A binder at this site has to satisfy two kinds of chemistry on one largely helical surface, where leucine, isoleucine and methionine lie beside amides and carboxylates that are costly to strip of water. The target is a bacterial cytotoxic translational repressor of a toxin-antitoxin stability system, and the binder is a 120-residue nanobody.

Target sequence: MWHLNKVTASFTAHLPRAAQNNFDTFQNAIHNLGIHPRDAAQMLGSADYKRLGTSDQYQIRLSGSERATFLVDTATRTVTILQVGGHT

Starting nanobody: QVQLQESGGGLVQAGGSLRLSCAASGSTSSIQFMDWDRQAPGKQRELVATIINNGNILYADSVKGRFTISRDNAKNTVYLQMNSLKPEDTAVYYCNALVRIGYGDWVKYWGQGTQVTVSS

Predicted starting complex, target first:
Amino acid sequence: MWHLNKVTASFTAHLPRAAQNNFDTFQNAIHNLGIHPRDAAQMLGSADYKRLGTSDQYQIRLSGSERATFLVDTATRTVTILQVGGHT
Amino acid sequence: QVQLQESGGGLVQAGGSLRLSCAASGSTSSIQFMDWDRQAPGKQRELVATIINNGNILYADSVKGRFTISRDNAKNTVYLQMNSLKPEDTAVYYCNALVRIGYGDWVKYWGQGTQVTVSS
């Protein structure tokens, strides 16, 4: 069962409503349904789930201009949210 | 508050079909997800299918191609059409809803469950 940790996450001020709704869906799919973050991203539709370079960081698209970045730890089944909002 | 009532369970032969219903009542406008979970005796509860209020759907791999979740917004009712049933589908099926109760706060409500028994 997957879990989500956002204790140290940085949220962009004034996140647009569409991006906030998509992040809520992503978060709740992982935290309340316990599903893998890739499957959670599929529930958003075309969220463009991808790894950033060679790091453990991943990204999804929340809206046309807004992204979320996070770590995916398969051993602990934990998603750690880094930043919500902004463009990479 | 949200109340959920499942119906449509029963005994069916392997290869048969059943349609489960879950009627939601109460403060239903704040529902974000509605999903079906199942629990067989001595096993952990598992997600079967979920539908979110924008219509997007997720299925467990074990039921893909056999089960279909759908929603009737006018009746606040979610359905699970179960085709090609197997004995391993035998379980109590629970409807549940994830409901927003405040900014940043969600709670999950559960139905009482409906038994599905698939005989060989």

Numbering is sequential along each chain and follows no antibody scheme. All structures and outcomes here are computed, and none is measured in an assay. Each nanobody mutant is built from and compared with the reference, the best design so far.

What T50A does to predicted binding is strengthen it. In CDR2, Thr50 touches target Leu33 and Met43, whereas alanine reaches only Leu33. Binder Asp35 now meets that leucine too, while binder Phe33 leaves target Ala29. The smaller side chain may let the surfaces settle together. This mutant becomes the reference.

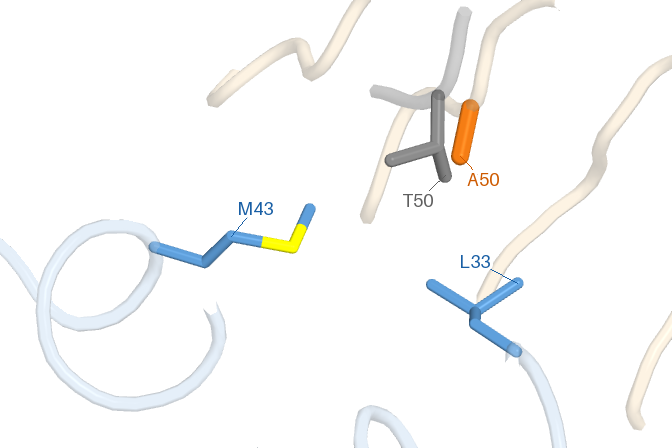
T50A beside target Leu33 and Met43, with the old side chain in gray, the new one in orange and target residues in blue. Only one of the repeated predictions is pictured each time, with dashes for its possible hydrogen bonds; some don't hold up in repeat predictions, and the text doesn't count them.

The Q32L+L58F+K108N mutant gains predicted affinity. In CDR1, Leu32 still rests on target Asn28 but lacks glutamine's hydrogen bond. In CDR2, Phe58 adds target Asp39 to leucine's contacts with Ile35 and Met43. In CDR3, Asn108 hydrogen-bonds to target Asn32, whose backbone the lysine engaged. Among other gains, binder Arg100 forms a salt bridge with target Asp24. The ring's broader coverage may help, but no mutation can be credited alone. All three carry forward.

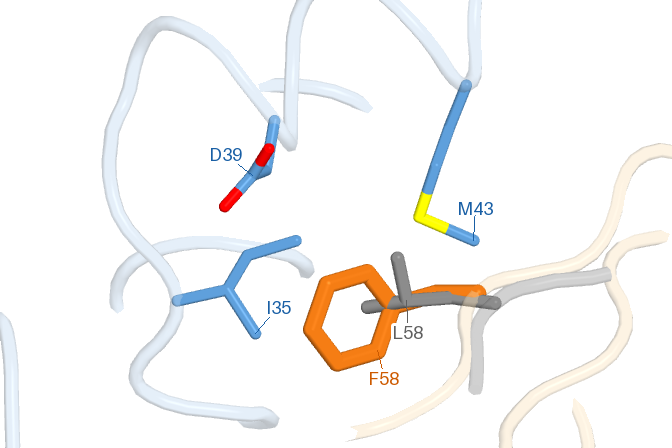
L58F with target Ile35, Asp39 and Met43.

With F58P+R100K, the modelled association deteriorates sharply, and the pair is dropped. The reference has Phe58 on target Ile35, Asp39 and Met43, and CDR3 Arg100 paired with target Asp24, but the mutant cannot be placed reliably. Lysine keeps the charge, so the likelier cause is proline, which removes the aromatic ring and constrains the backbone.

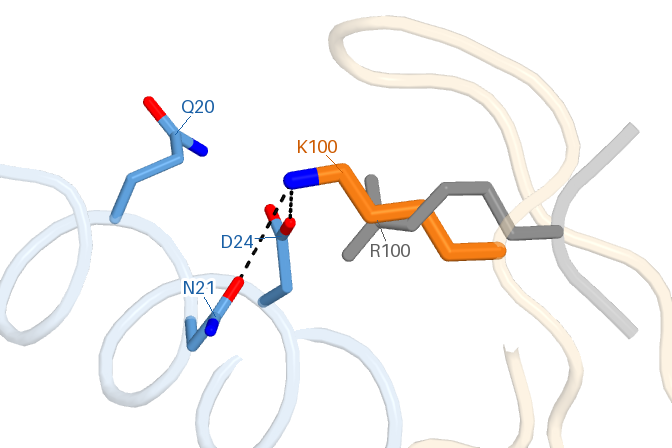
R100K with target Gln20, Asn21 and Asp24.

F58W+L98Y is predicted to weaken binding greatly, so the reference stays. Both mutations enlarge interface residues: Phe58 over target Ile35 and Met43, and CDR3 Leu98 against target Asn28 and Asn32. Crowding is plausible, though there is no trustworthy model of the complex in which to check it.

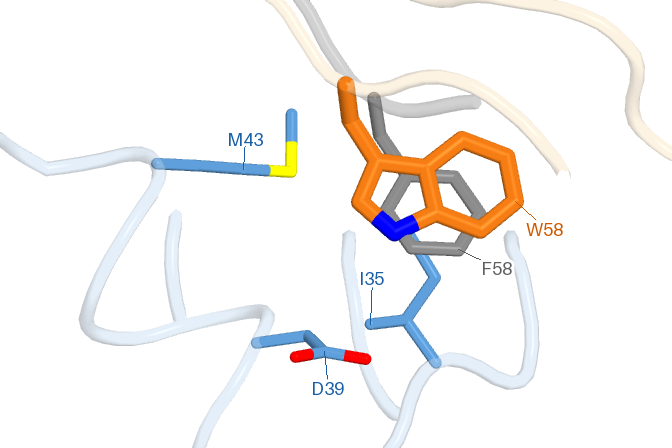
F58W with target Ile35, Asp39 and Met43.

The L32F+F33Y mutant loses computed affinity and is set aside. In CDR1, position 32 shifts from target Asn28 to Asp24 and Thr25, and the ring at 33 keeps target Asn28 and Leu33 but loses Asn32. Binder Trp106 also leaves target Gln27. The added bulk may displace the loop along the helix.

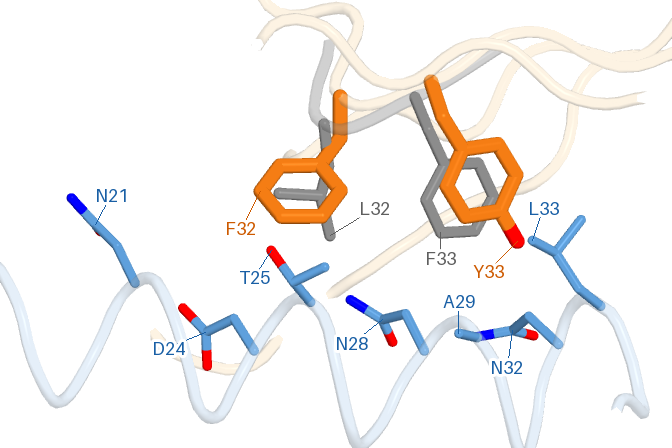
L32F+F33Y with target residues including Asp24, Thr25, Asn28, Asn32 and Leu33.

With D35V+I52L, the modelled association seems to hold. In CDR1, Val35 only grazes target Leu33, which aspartate rested against, while Leu52 in CDR2 matches isoleucine's contacts with target Thr25 and Met43. Gains and losses around binder Phe33, Leu47 and Trp106 may cancel out. The reference is unchanged.

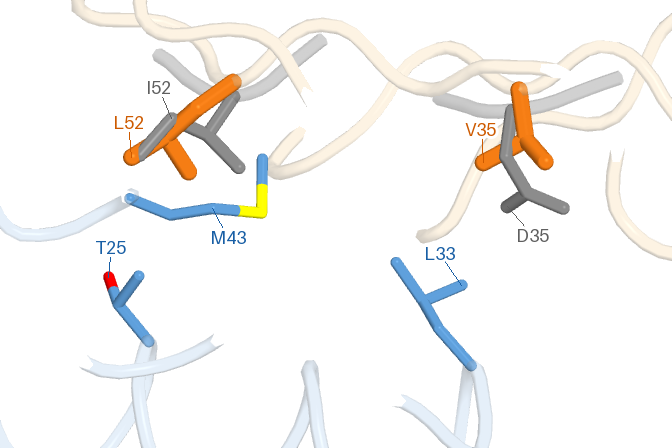
D35V+I52L with target Thr25, Leu33 and Met43.

What R100K+G104N does to binding is, by prediction, strengthen it. Lys100 preserves the salt bridge to target Asp24. Further along CDR3, Asn104 hydrogen-bonds to target Lys6, where glycine had no stable contact, and binder Leu32 also reaches target Asp24. The new bond is a plausible source of the gain, and the tolerance of lysine here points further to proline in the earlier loss. Both mutations join the reference.

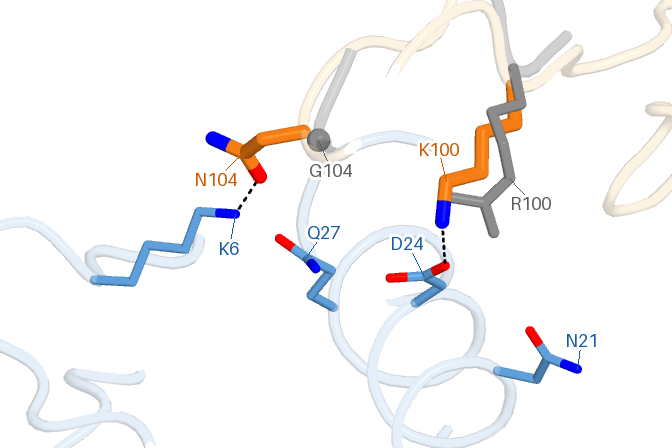
R100K+G104N with target Lys6, Asn21, Asp24 and Gln27.

The N56Y mutant is expected to lose affinity and is not kept. Asn56 in CDR2 both touches target Met43 and hydrogen-bonds to its backbone. Tyrosine covers Met43 and neighboring Gly45 but gives up the bond. Binder Asn54 picks up a bond to the Met43 backbone, apparently without making up the difference.

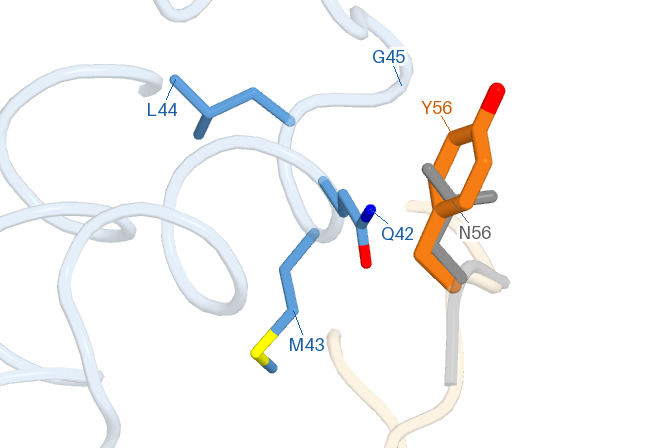
N56Y with target Gln42, Met43, Leu44 and Gly45.

With I52N+Y103P, the computed association improves. Position 52 trades packing against target Thr25 and Met43 for a hydrogen bond to the Met43 backbone, and binder Phe33 and Ala50 close onto that methionine. In CDR3, Tyr103 only brushed target Gln20, and proline has no lasting contact. The contacts suggest Asn52 as the cause, though proline could help by stiffening its loop. This is the new reference.

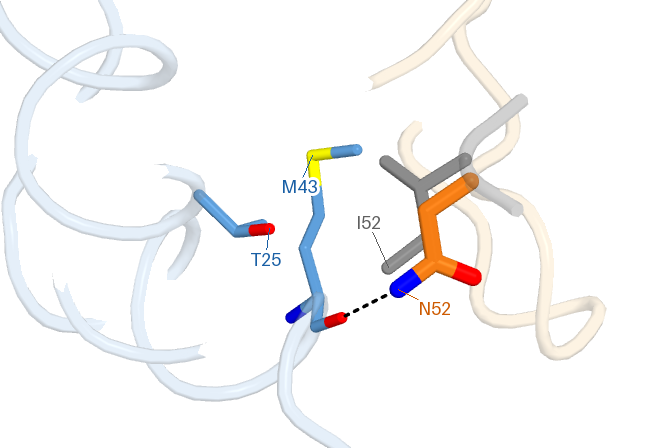
I52N with target Thr25 and Met43.

The predicted effect of N56T is to weaken binding, so Asn56 stays. Threonine still touches target Met43 but makes no backbone hydrogen bond, perhaps because its hydroxyl has less reach than the amide. Binder Ala50 also loses target Met43, and binder Leu32 loses target Asp24 and Thr25.

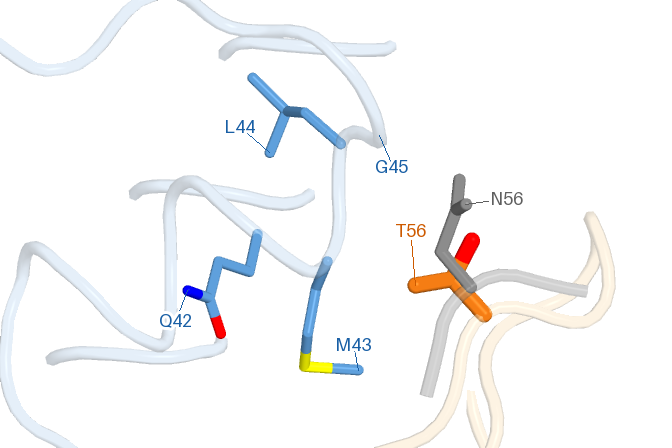
N56T with target Gln42, Met43, Leu44 and Gly45.

The N56A+W106Y mutant loses modelled affinity and is dropped. Ala56 touches target Met43 without bonding to it. In CDR3, Trp106 lies across target Asp24, Gln27 and Asn28, while tyrosine hydrogen-bonds to Asp24 and Gln27 and packs against Asp24 and Asn28. These new bonds seem not to repay the lost one and the thinner packing around target Met43.

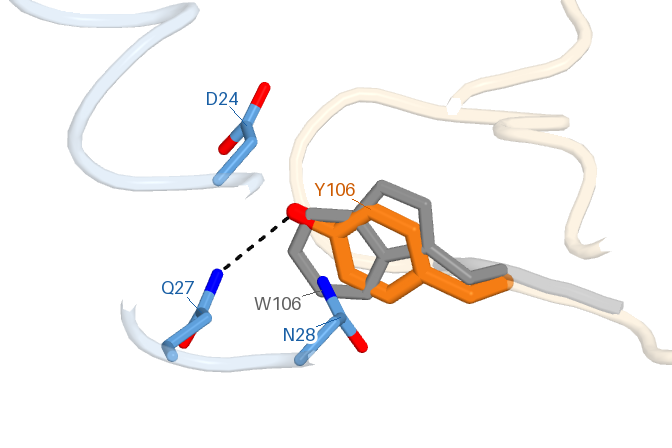
W106Y with target Asp24, Gln27 and Asn28.

With N108S, the predicted association seems to hold, and the reference stands. Serine loses the hydrogen bond to target Asn32 and finds no steady partner, while binder Phe33 gains target Ala29. That bond appears to be worth little, or to be easily offset.

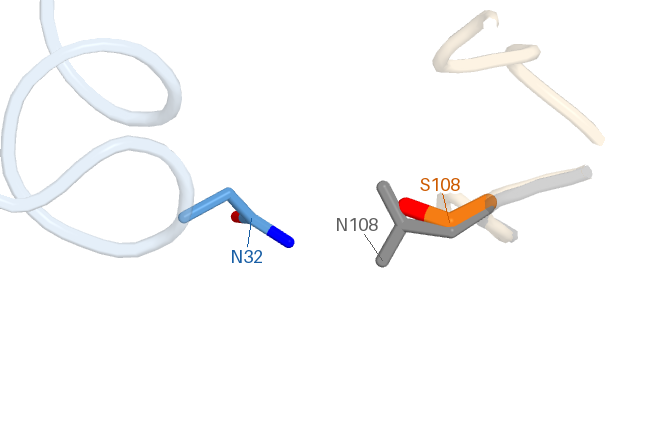
N108S with target Asn32.

A50L+I51L weakens computed binding severely and is discarded. Leu50 meets target Met43 as alanine does, and position 51 loses its faint contact there. Binder Leu32 comes off target Thr25 and Asn28, and binder Phe33 off Met43, although other contacts appear. Bulk at 50 may force a rearrangement, which would fit the preference for alanine over threonine.

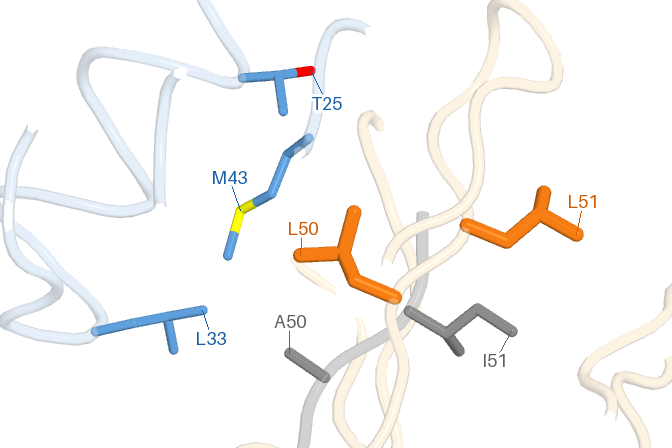
A50L+I51L with target Thr25, Leu33 and Met43.

The F33Y+N108L mutant suffers a large loss of predicted affinity and is not kept. Tyr33 retains phenylalanine's packing and adds a hydrogen bond to the backbone of target Asn28. Leu108 touches target Asn32 in place of bonding to it. Meanwhile binder Leu32 loses target Thr25 and Asn28, and binder Leu98 loses target Asn32, so accommodating these side chains may cost neighboring contacts.

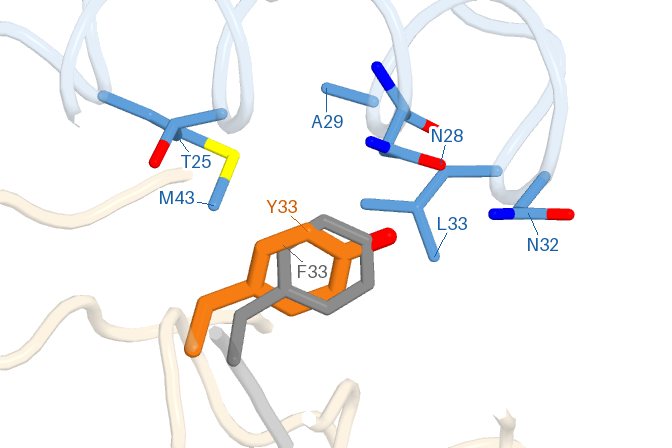
F33Y with target residues including Asn28, Leu33 and Met43.

With F58A+K100Q, the modelled association deteriorates greatly, leaving the reference in place. Alanine removes the ring that covers target Ile35, Asp39 and Met43, and glutamine removes the charge that pairs with target Asp24. Either loss could be responsible, and no dependable bound structure emerges to distinguish them.

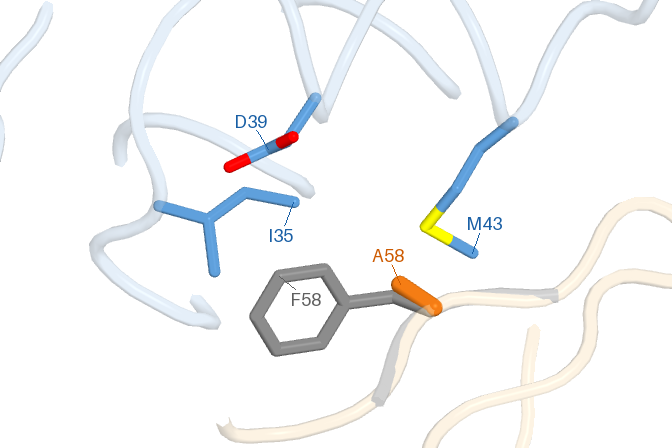
F58A laid onto the reference's pose, with target Ile35, Asp39 and Met43.

What F33Y+N56I does to predicted binding is weaken it sharply, and neither mutation is kept. Tyr33 again bonds to the backbone of target Asn28, and again binder Leu32 leaves that residue and binder Leu98 leaves target Asn32. The recurrence suggests that the hydroxyl is disruptive. Ile56 spreads over target Met43, Leu44 and Gly45 but forfeits the backbone bond.

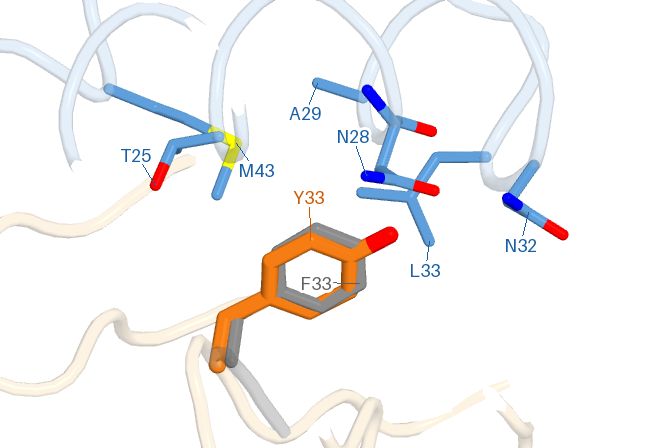
F33Y with target Thr25, Asn28, Ala29, Asn32, Leu33 and Met43.

The F33N+N56K+W106H mutant loses much of its computed affinity and is dropped. In the reference, Phe33 covers target Asn28, Leu33 and Met43, Asn56 bonds to the Met43 backbone, and Trp106 spans target Asp24, Gln27 and Asn28. Shrinking both aromatic side chains while replacing the amide probably removes too much at once, but the mutant's placement is too uncertain to read new contacts from.

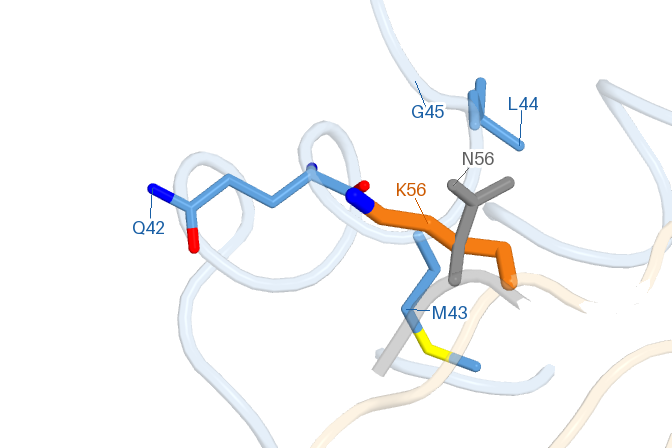
N56K with target Gln42, Met43, Leu44 and Gly45.

The best design overall is the last reference, T50A+Q32L+L58F+K108N+R100K+G104N+I52N+Y103P. It is predicted to bind far better than the starting nanobody, and its interface is modelled with confidence.

Final nanobody: QVQLQESGGGLVQAGGSLRLSCAASGSTSSILFMDWDRQAPGKQRELVAAINNNGNIFYADSVKGRFTISRDNAKNTVYLQMNSLKPEDTAVYYCNALVKIGPNDWVNYWGQGTQVTVSS

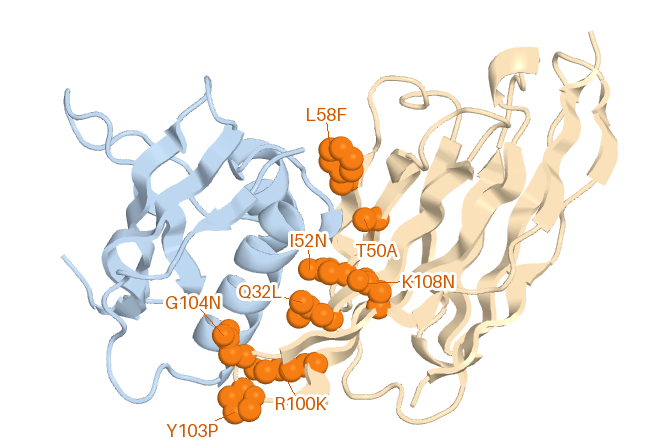
The whole final complex, with the target in pale blue, the binder in pale orange and the side chains that differ from the start as orange spheres.

The predictions favor a binder that covers target Leu33, Ile35 and Met43 with closely fitted nonpolar side chains: phenylalanine at binder positions 33 and 58, and a small alanine at 50. At the edge of that patch they favor asparagines at 52 and 56, both hydrogen-bonded to the target Met43 backbone. Along the polar face of the target helix, from Asp24 to Asn32, binder Leu32, Leu98 and Trp106 supply the packing, and a positive charge at 100 pairs with target Asp24. Binder Asn104 extends the interface to target Lys6, while position 108 tolerates serine in place of asparagine.

The predictions disfavor replacing Asn56, and they also go against every mutant with tyrosine at 33, a substitute for Phe58, or added bulk at 50 or 98, although most of that evidence comes from combined mutations. An extra hydrogen bond seems not to pay when the packing around it is lost.